A nanobody against the hydrogenase maturation factor HypA

The starting design is a 113-residue nanobody that sits against a helix and a neighbouring strand of HypA from Frankiaceae, using mostly CDR2 with help from the framework and CDR3.

Target sequence: MHEMGVTTEIVERVSDRLASAAPPGAKVAAVRLEIGRLSGYTAESVRGCFELAAAGTPLEGARLDVTEPAGHGTCRTCGHAVDVADPLATCPSCGGTDLMVQDGQQLRVLGVELAPDAPAANRAGSG

Starting nanobody: QVQLQESGGGLVQAGGSLRLSCAASGNTSSIDSMGWYRQAPGKEREFVAAIYDDGIRLYADSVKGRFTISRDNAKNTVYLQMNSLKPEDTAVYYCASNQGDYWGQGTQVTVSS

Predicted structure:
Amino acid sequence: MHEMGVTTEIVERVSDRLASAAPPGAKVAAVRLEIGRLSGYTAESVRGCFELAAAGTPLEGARLDVTEPAGHGTCRTCGHAVDVADPLATCPSCGGTDLMVQDGQQLRVLGVELAPDAPAANRAGSG
Amino acid sequence: QVQLQESGGGLVQAGGSLRLSCAASGNTSSIDSMGWYRQAPGKEREFVAAIYDDGIRLYADSVKGRFTISRDNAKNTVYLQMNSLKPEDTAVYYCASNQGDYWGQGTQVTVSS
């Protein structure tokens, strides 16, 4: 399943970053994820995979805060800016189908929030 | 090998904003993350935020939604934009690289009520 593979990679990358920046035992309260509407993934499919992939990691039980932005494009027929929510979108101003799409295919971690009372950064003071 | 220099601390009223900077010099090619820690009197030093070379940012729960970490790779400088400051944010803020391999001297942030 493509969603499970990509979600597992996200969990591994965040876990590795926690190990390098946060003290041992730090846990994640939330992951902020951006899933462009043209990515081929949905928030629903990724949330299900995230719960499974996060089990047994510092991300276990973390909230997944997802945004699903439309792509930004420009209609080449009339020149108006167009939000592109799916591959079959048309220009709402003129009905044209010739859209220049600039983004909307991304899947990326925007940020990670640690859980309350995370252990103090004991390594940070020992220099 | 690596020297870190913080700046931008000071006194500000609650609800106000400050922007901290941390410039790295020396063998900066060895840096894969930079971040901020803080220590209030009588408390242990705590993690605030970090940014990695792949763009992933980490934030402590206490600062979520109020602080933003960013990096200017050309200048080897990391910034901490602190908005909606509270008296409990009062602390010495330390810049660190690679989870504490290198530390700055610290900059005082004081938030008055």

With each chain numbered sequentially, binder R57 and Y59 make backbone hydrogen bonds to the target strand, at V112 and L114. On the helix, binder Y52 lies against target R17 and A21, binder D54 forms a salt bridge with R17, and binder Q99 meets S20 and A21. From the framework, F47, D61 and K64 reach target L114, P116 and E113, respectively.

All structures and effects here come from computation, with each predicted complex judged at its interface, and none has been measured. Each variant carries one binder mutation and is compared with the running best.

We begin with D53Y in CDR2, where the aspartate only grazes target R17. The mutation is predicted to diminish binding. The variant cannot be placed reliably on the target, so there are no new contacts to interpret, although a large ring may be hard to accommodate in this loop.

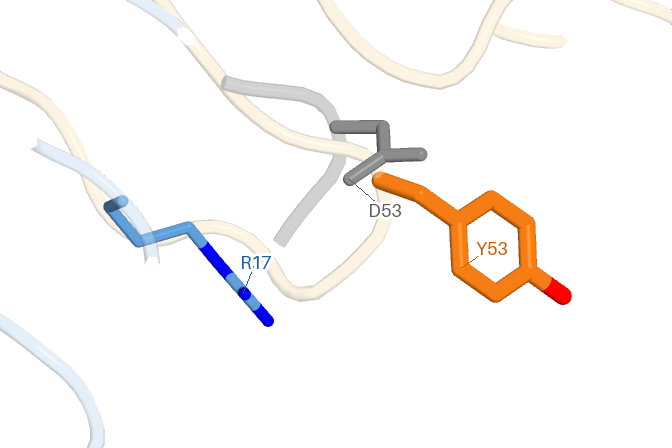
D53Y near target R17, with the old side chain in gray, the new one in orange and target residues in blue. In every panel, a dashed line is a polar contact in that particular model; a bond that most other predictions lack is treated as absent in the text.

Y59D alters a CDR2 residue that holds target V112 and L114 through its backbone. Predicted binding is essentially unchanged, and the starting design stays. The aspartate keeps the backbone bonds and adds a salt bridge to target R32, while binder I56 loses contact with R17. An exposed ion pair may gain little once the cost of displacing water is paid.

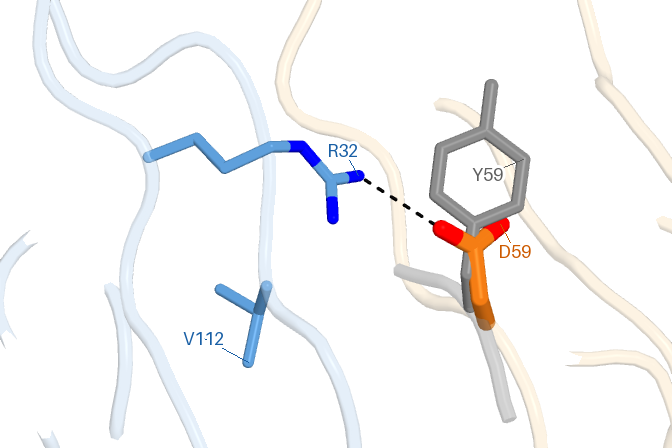
Y59D with target R32 and V112.

Y52F removes the hydroxyl from a CDR2 tyrosine that rests against target R17 and A21 and hydrogen bonds to S20 and the helix backbone. This is predicted to boost binding greatly, and the variant becomes the running best. The hydrogen bonds go, but the ring keeps its place, and binder F47 and L58 gain contacts with A21 and R17, respectively. Perhaps the nonpolar side chains settle around the helix more easily with no hydroxyl to satisfy.

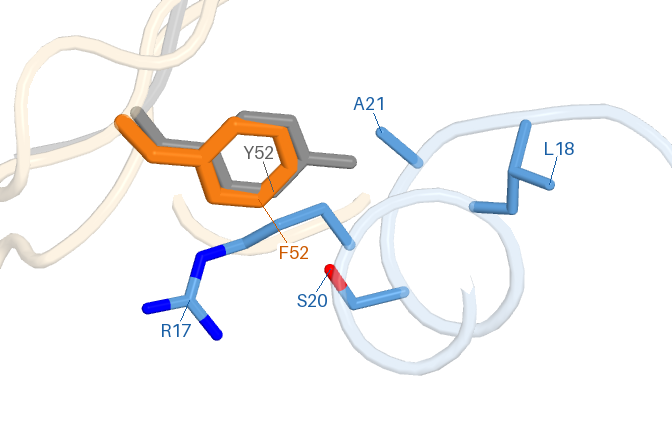
Y52F with target R17, L18, S20 and A21.

D53T replaces an aspartate that has no consistent contact with the target in the running best. It makes no real difference to predicted binding and is not kept. Threonine finds no partner either, suggesting that this position can do without its charge if the replacement is small.

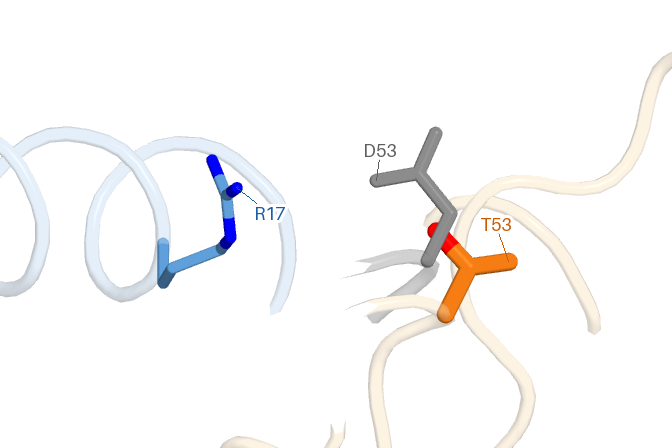
D53T near target R17.

In CDR3, Q99L puts leucine in place of a glutamine lying against target S20. The substitution is predicted to diminish binding sharply. No dependable pose emerges. A polar amide may suit this end of the helix better than a branched hydrocarbon, but the single old contact does not explain so large an effect.

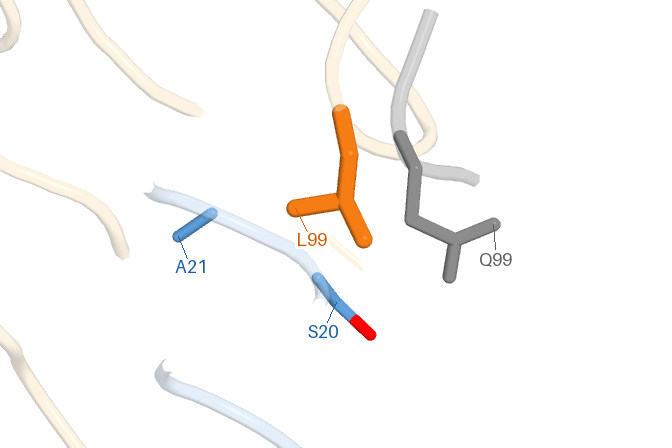
Q99L with target S20 and A21.

F52D exchanges the ring that covers target R17 and A21 for a short acid. Here the prediction is for greatly diminished binding. The complex is too uncertain to read, but a carboxylate is probably a poor neighbour for the methyl group of A21, even with an arginine close by.

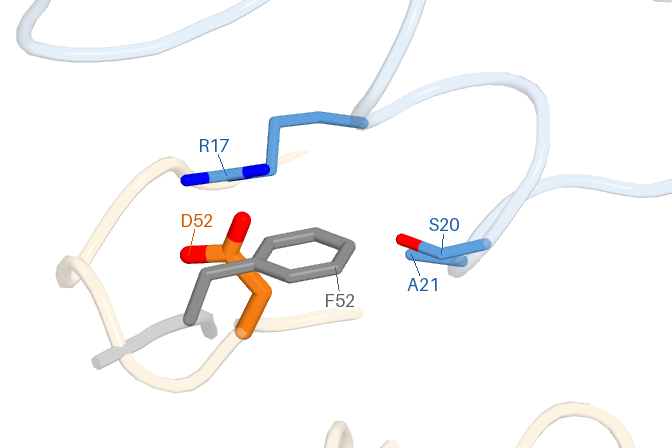
F52D with target R17, S20 and A21.

R57H changes a CDR2 residue whose contact is a backbone hydrogen bond to target V112. Binding is predicted to diminish substantially. Yet that bond survives, the histidine adds one to the backbone of target L110, and binder I56 gains contact with R13. The contacts do not account for the loss, and they show that an extra hydrogen bond need not mean a better design.

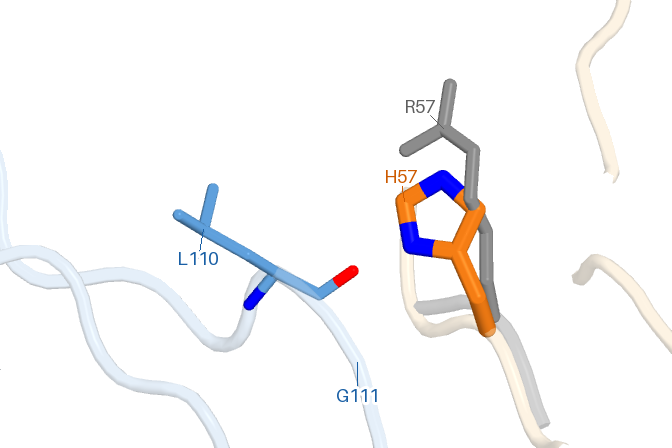
R57H with target L110 and G111.

D54T takes away the CDR2 carboxylate that pairs with target R17. The result is a large drop in predicted binding. The variant has no trustworthy placement, which is consistent with the salt bridge helping to anchor the loop on the helix.

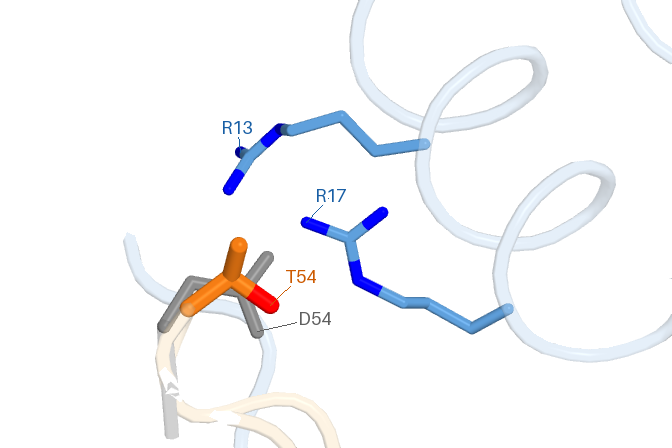
D54T laid onto the earlier design's pose, with target R13 and R17.

F52T puts a small, branched, polar residue where the ring meets target R17 and A21. Predicted binding holds about level, and F52 is retained. The pose shifts: threonine touches only R17, binder S33 and L58 take up A21, and binder D53 forms a salt bridge with R17, while Y37 and F47 lose A21 and L58 loses R17. The rearrangement seems to compensate for the missing ring.

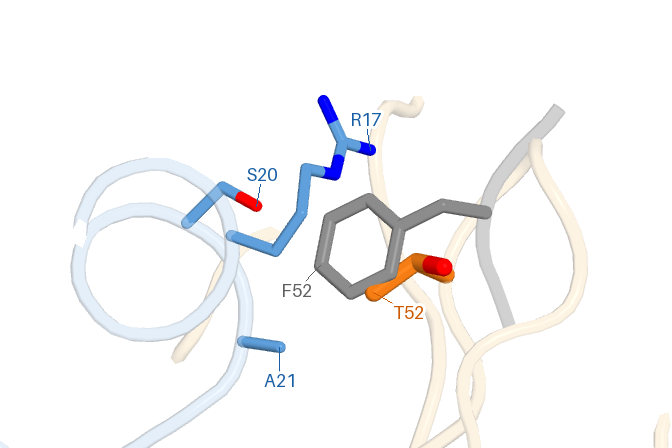
F52T with target R17, S20 and A21.

L58A trims a CDR2 leucine that touches both target R17 on the helix and V112 on the strand. The shorter side chain is predicted to diminish binding heavily. Alanine only brushes V112, and the nanobody shifts. Leucine probably fills the space between helix and strand, which a methyl group cannot span.

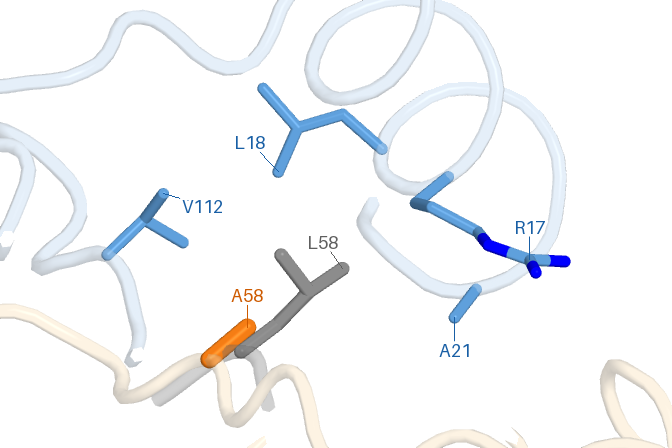
L58A with target R17, L18, A21 and V112.

D54N turns the aspartate paired with target R17 into an amide of nearly the same shape. This too is predicted to diminish binding severely. The pose is again unresolved. Since asparagine keeps the size and can still hydrogen bond, the negative charge is probably what matters.

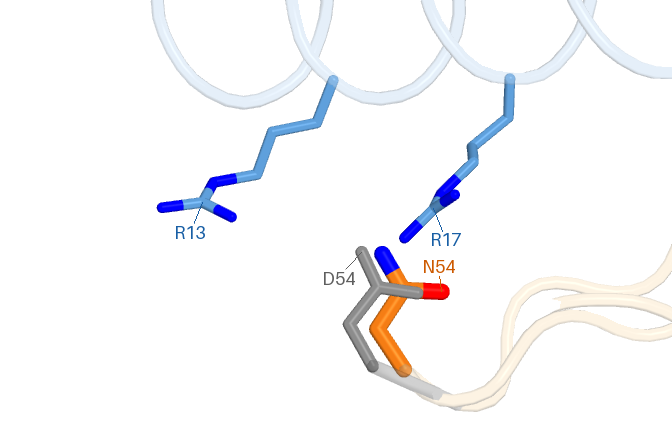
D54N with target R13 and R17.

F52I swaps the ring against target R17 and A21 for a branched aliphatic group. Computed binding is much diminished. Isoleucine touches both residues, but binder Y37 and F47 lose A21, and L58 trades R17 for A21 and A22. Threonine incurred similar losses without the penalty, perhaps because its shifted pose brought a new salt bridge. Neither hydrophobicity nor size alone explains the results at this position.

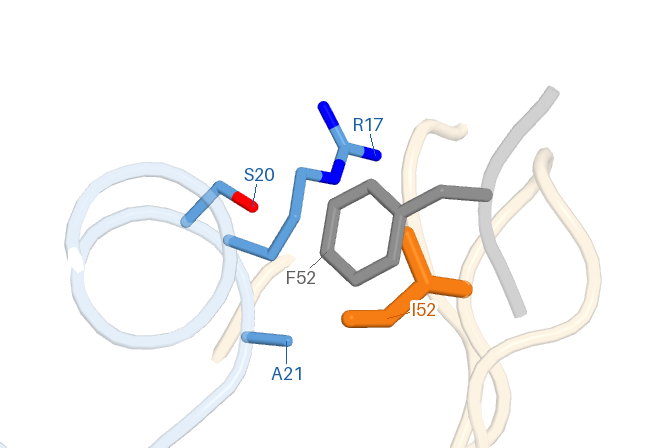
F52I with target R17, S20 and A21.

Y59I replaces the tyrosine whose backbone pairs with target V112 and L114. This mutation is predicted to boost binding, and it joins Y52F in the running best. The backbone bonds persist and isoleucine now lies against target E113, although binder L58 loses R17. Beta-branched residues favor extended backbones, so isoleucine may steady the strand pairing as well as adding contact.

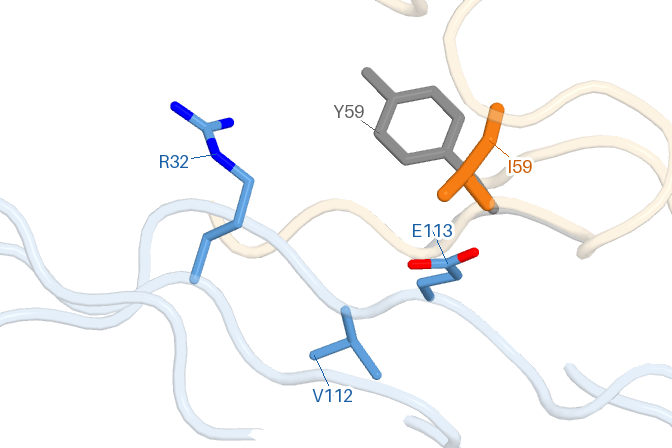
Y59I with target R32, V112 and E113.

I56T alters a CDR2 isoleucine that now contacts target R13, R17 and V109. The prediction is that it diminishes binding. Threonine makes only glancing contact with R17, V109 and V112. Being smaller and more polar, it probably covers the valine and the hydrocarbon stems of the arginines less well.

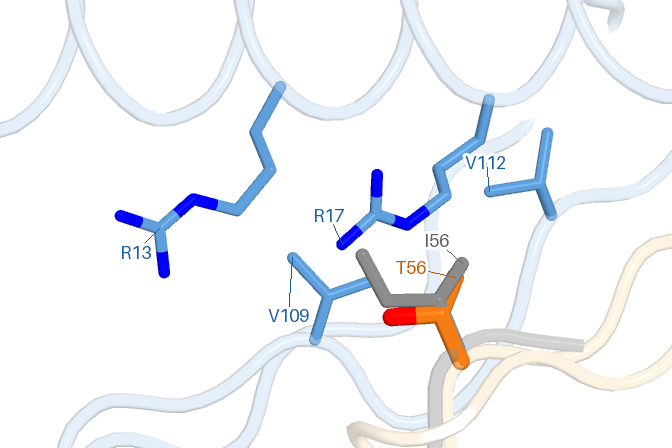
I56T with target R13, R17, V109 and V112.

D54Y puts an aromatic ring in place of the acid bridging to target R17. A steep fall in predicted binding follows. No convincing pose is found, as with threonine and asparagine. These replacements differ in shape but all lack the charge, which strengthens the case for the salt bridge.

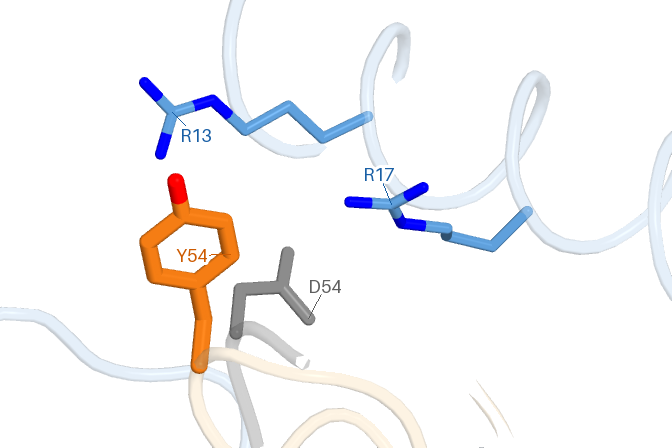
D54Y with target R13 and R17.

R57F replaces an arginine that bonds to target V112 through its backbone and sits near the like charge of target R32. Phenylalanine is predicted to boost binding and is carried into the running best. Its ring lies over target R32, L110 and G111, and its backbone bonds to both L110 and V112. Binder L58 gains R17, A21 and A22, while Y37 and F47 lose A21. Relief of repulsion is unlikely to be the whole reason, since histidine should also have eased it. More likely, a nonpolar ring suits the surface left open by the glycine.

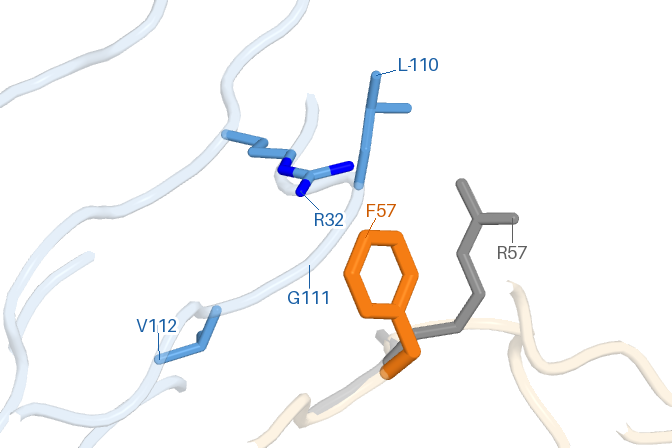
R57F with target R32, L110, G111 and V112.

G55F adds a large side chain to a CDR2 glycine that just reaches target L110. It is predicted to diminish binding by a wide margin. The phenylalanine touches target V14, R17 and V109 through V112, and bonds to the backbone of V112, but in a different pose. Those contacts probably come at the expense of the earlier fit, and the loop may need glycine's flexibility to turn.

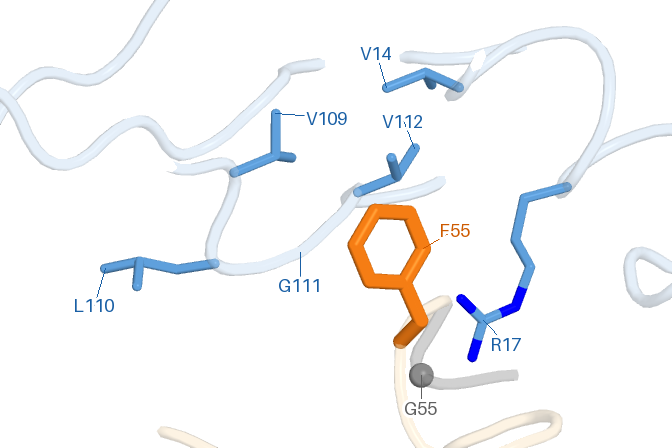
G55F, with the old binder laid onto the new pose, and target V14, R17, V109, L110, G111 and V112.

S33V changes a CDR1 serine in faint contact with target A21. Predicted binding scarcely moves, so the serine stays. Valine makes firmer contact with A21, but the gain is probably too small to matter.

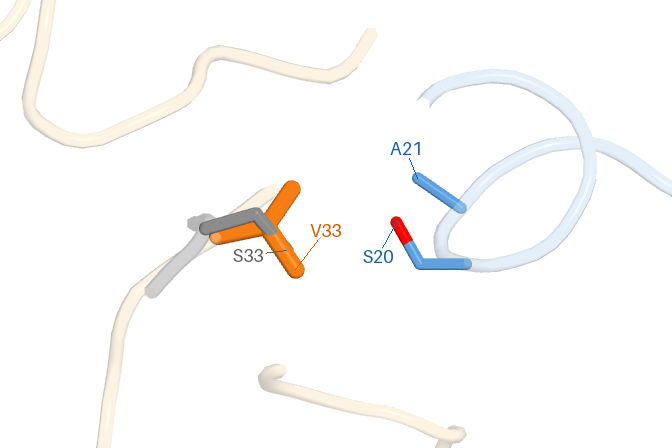
S33V with target S20 and A21.

The best design overall carries Y52F, R57F and Y59I, all in CDR2. It is predicted to bind far better than the starting nanobody, and its interface is modelled with confidence.

Final nanobody: QVQLQESGGGLVQAGGSLRLSCAASGNTSSIDSMGWYRQAPGKEREFVAAIFDDGIFLIADSVKGRFTISRDNAKNTVYLQMNSLKPEDTAVYYCASNQGDYWGQGTQVTVSS

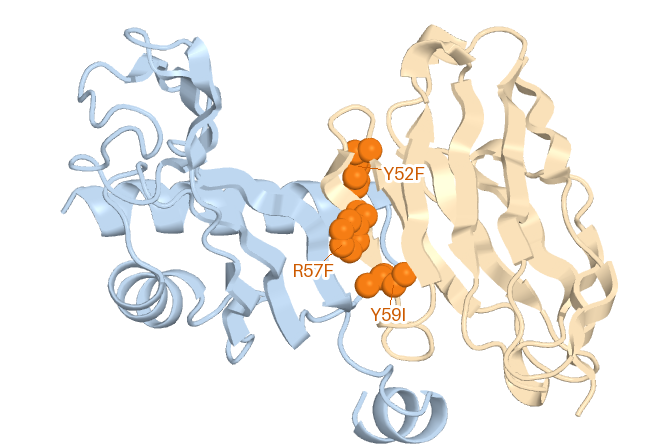
The final complex, with the target in pale blue, the binder in pale orange and the side chains that differ from the start as orange spheres.

Against this target, the predictions favor a CDR2 that pairs with the L110 to L114 strand through its backbone while covering the adjacent helix with nonpolar side chains. Along the strand, they favor phenylalanine at binder position 57, over target R32 and G111, and isoleucine at 59, beside E113. Binder L58 spans helix and strand, and I56 covers target V109. On the helix, phenylalanine at 52 suits target R17, S20 and A21, though threonine does about as well in a shifted pose. The key charge is binder D54, which pairs with both R13 and R17 in the final design. Binder Q99 is best left at the helix end, and framework F47, D61 and K64 complete the interface, though they were not varied.

The predictions argue against neutralizing 54, shrinking 56 or 58, and adding aromatic bulk at 53 or 55. They also disfavor tyrosine, aspartate or isoleucine at 52, histidine at 57 and leucine at 99. An added hydrogen bond or salt bridge is no guarantee of a predicted gain: every mutation that was kept put a nonpolar side chain on a position already at the interface.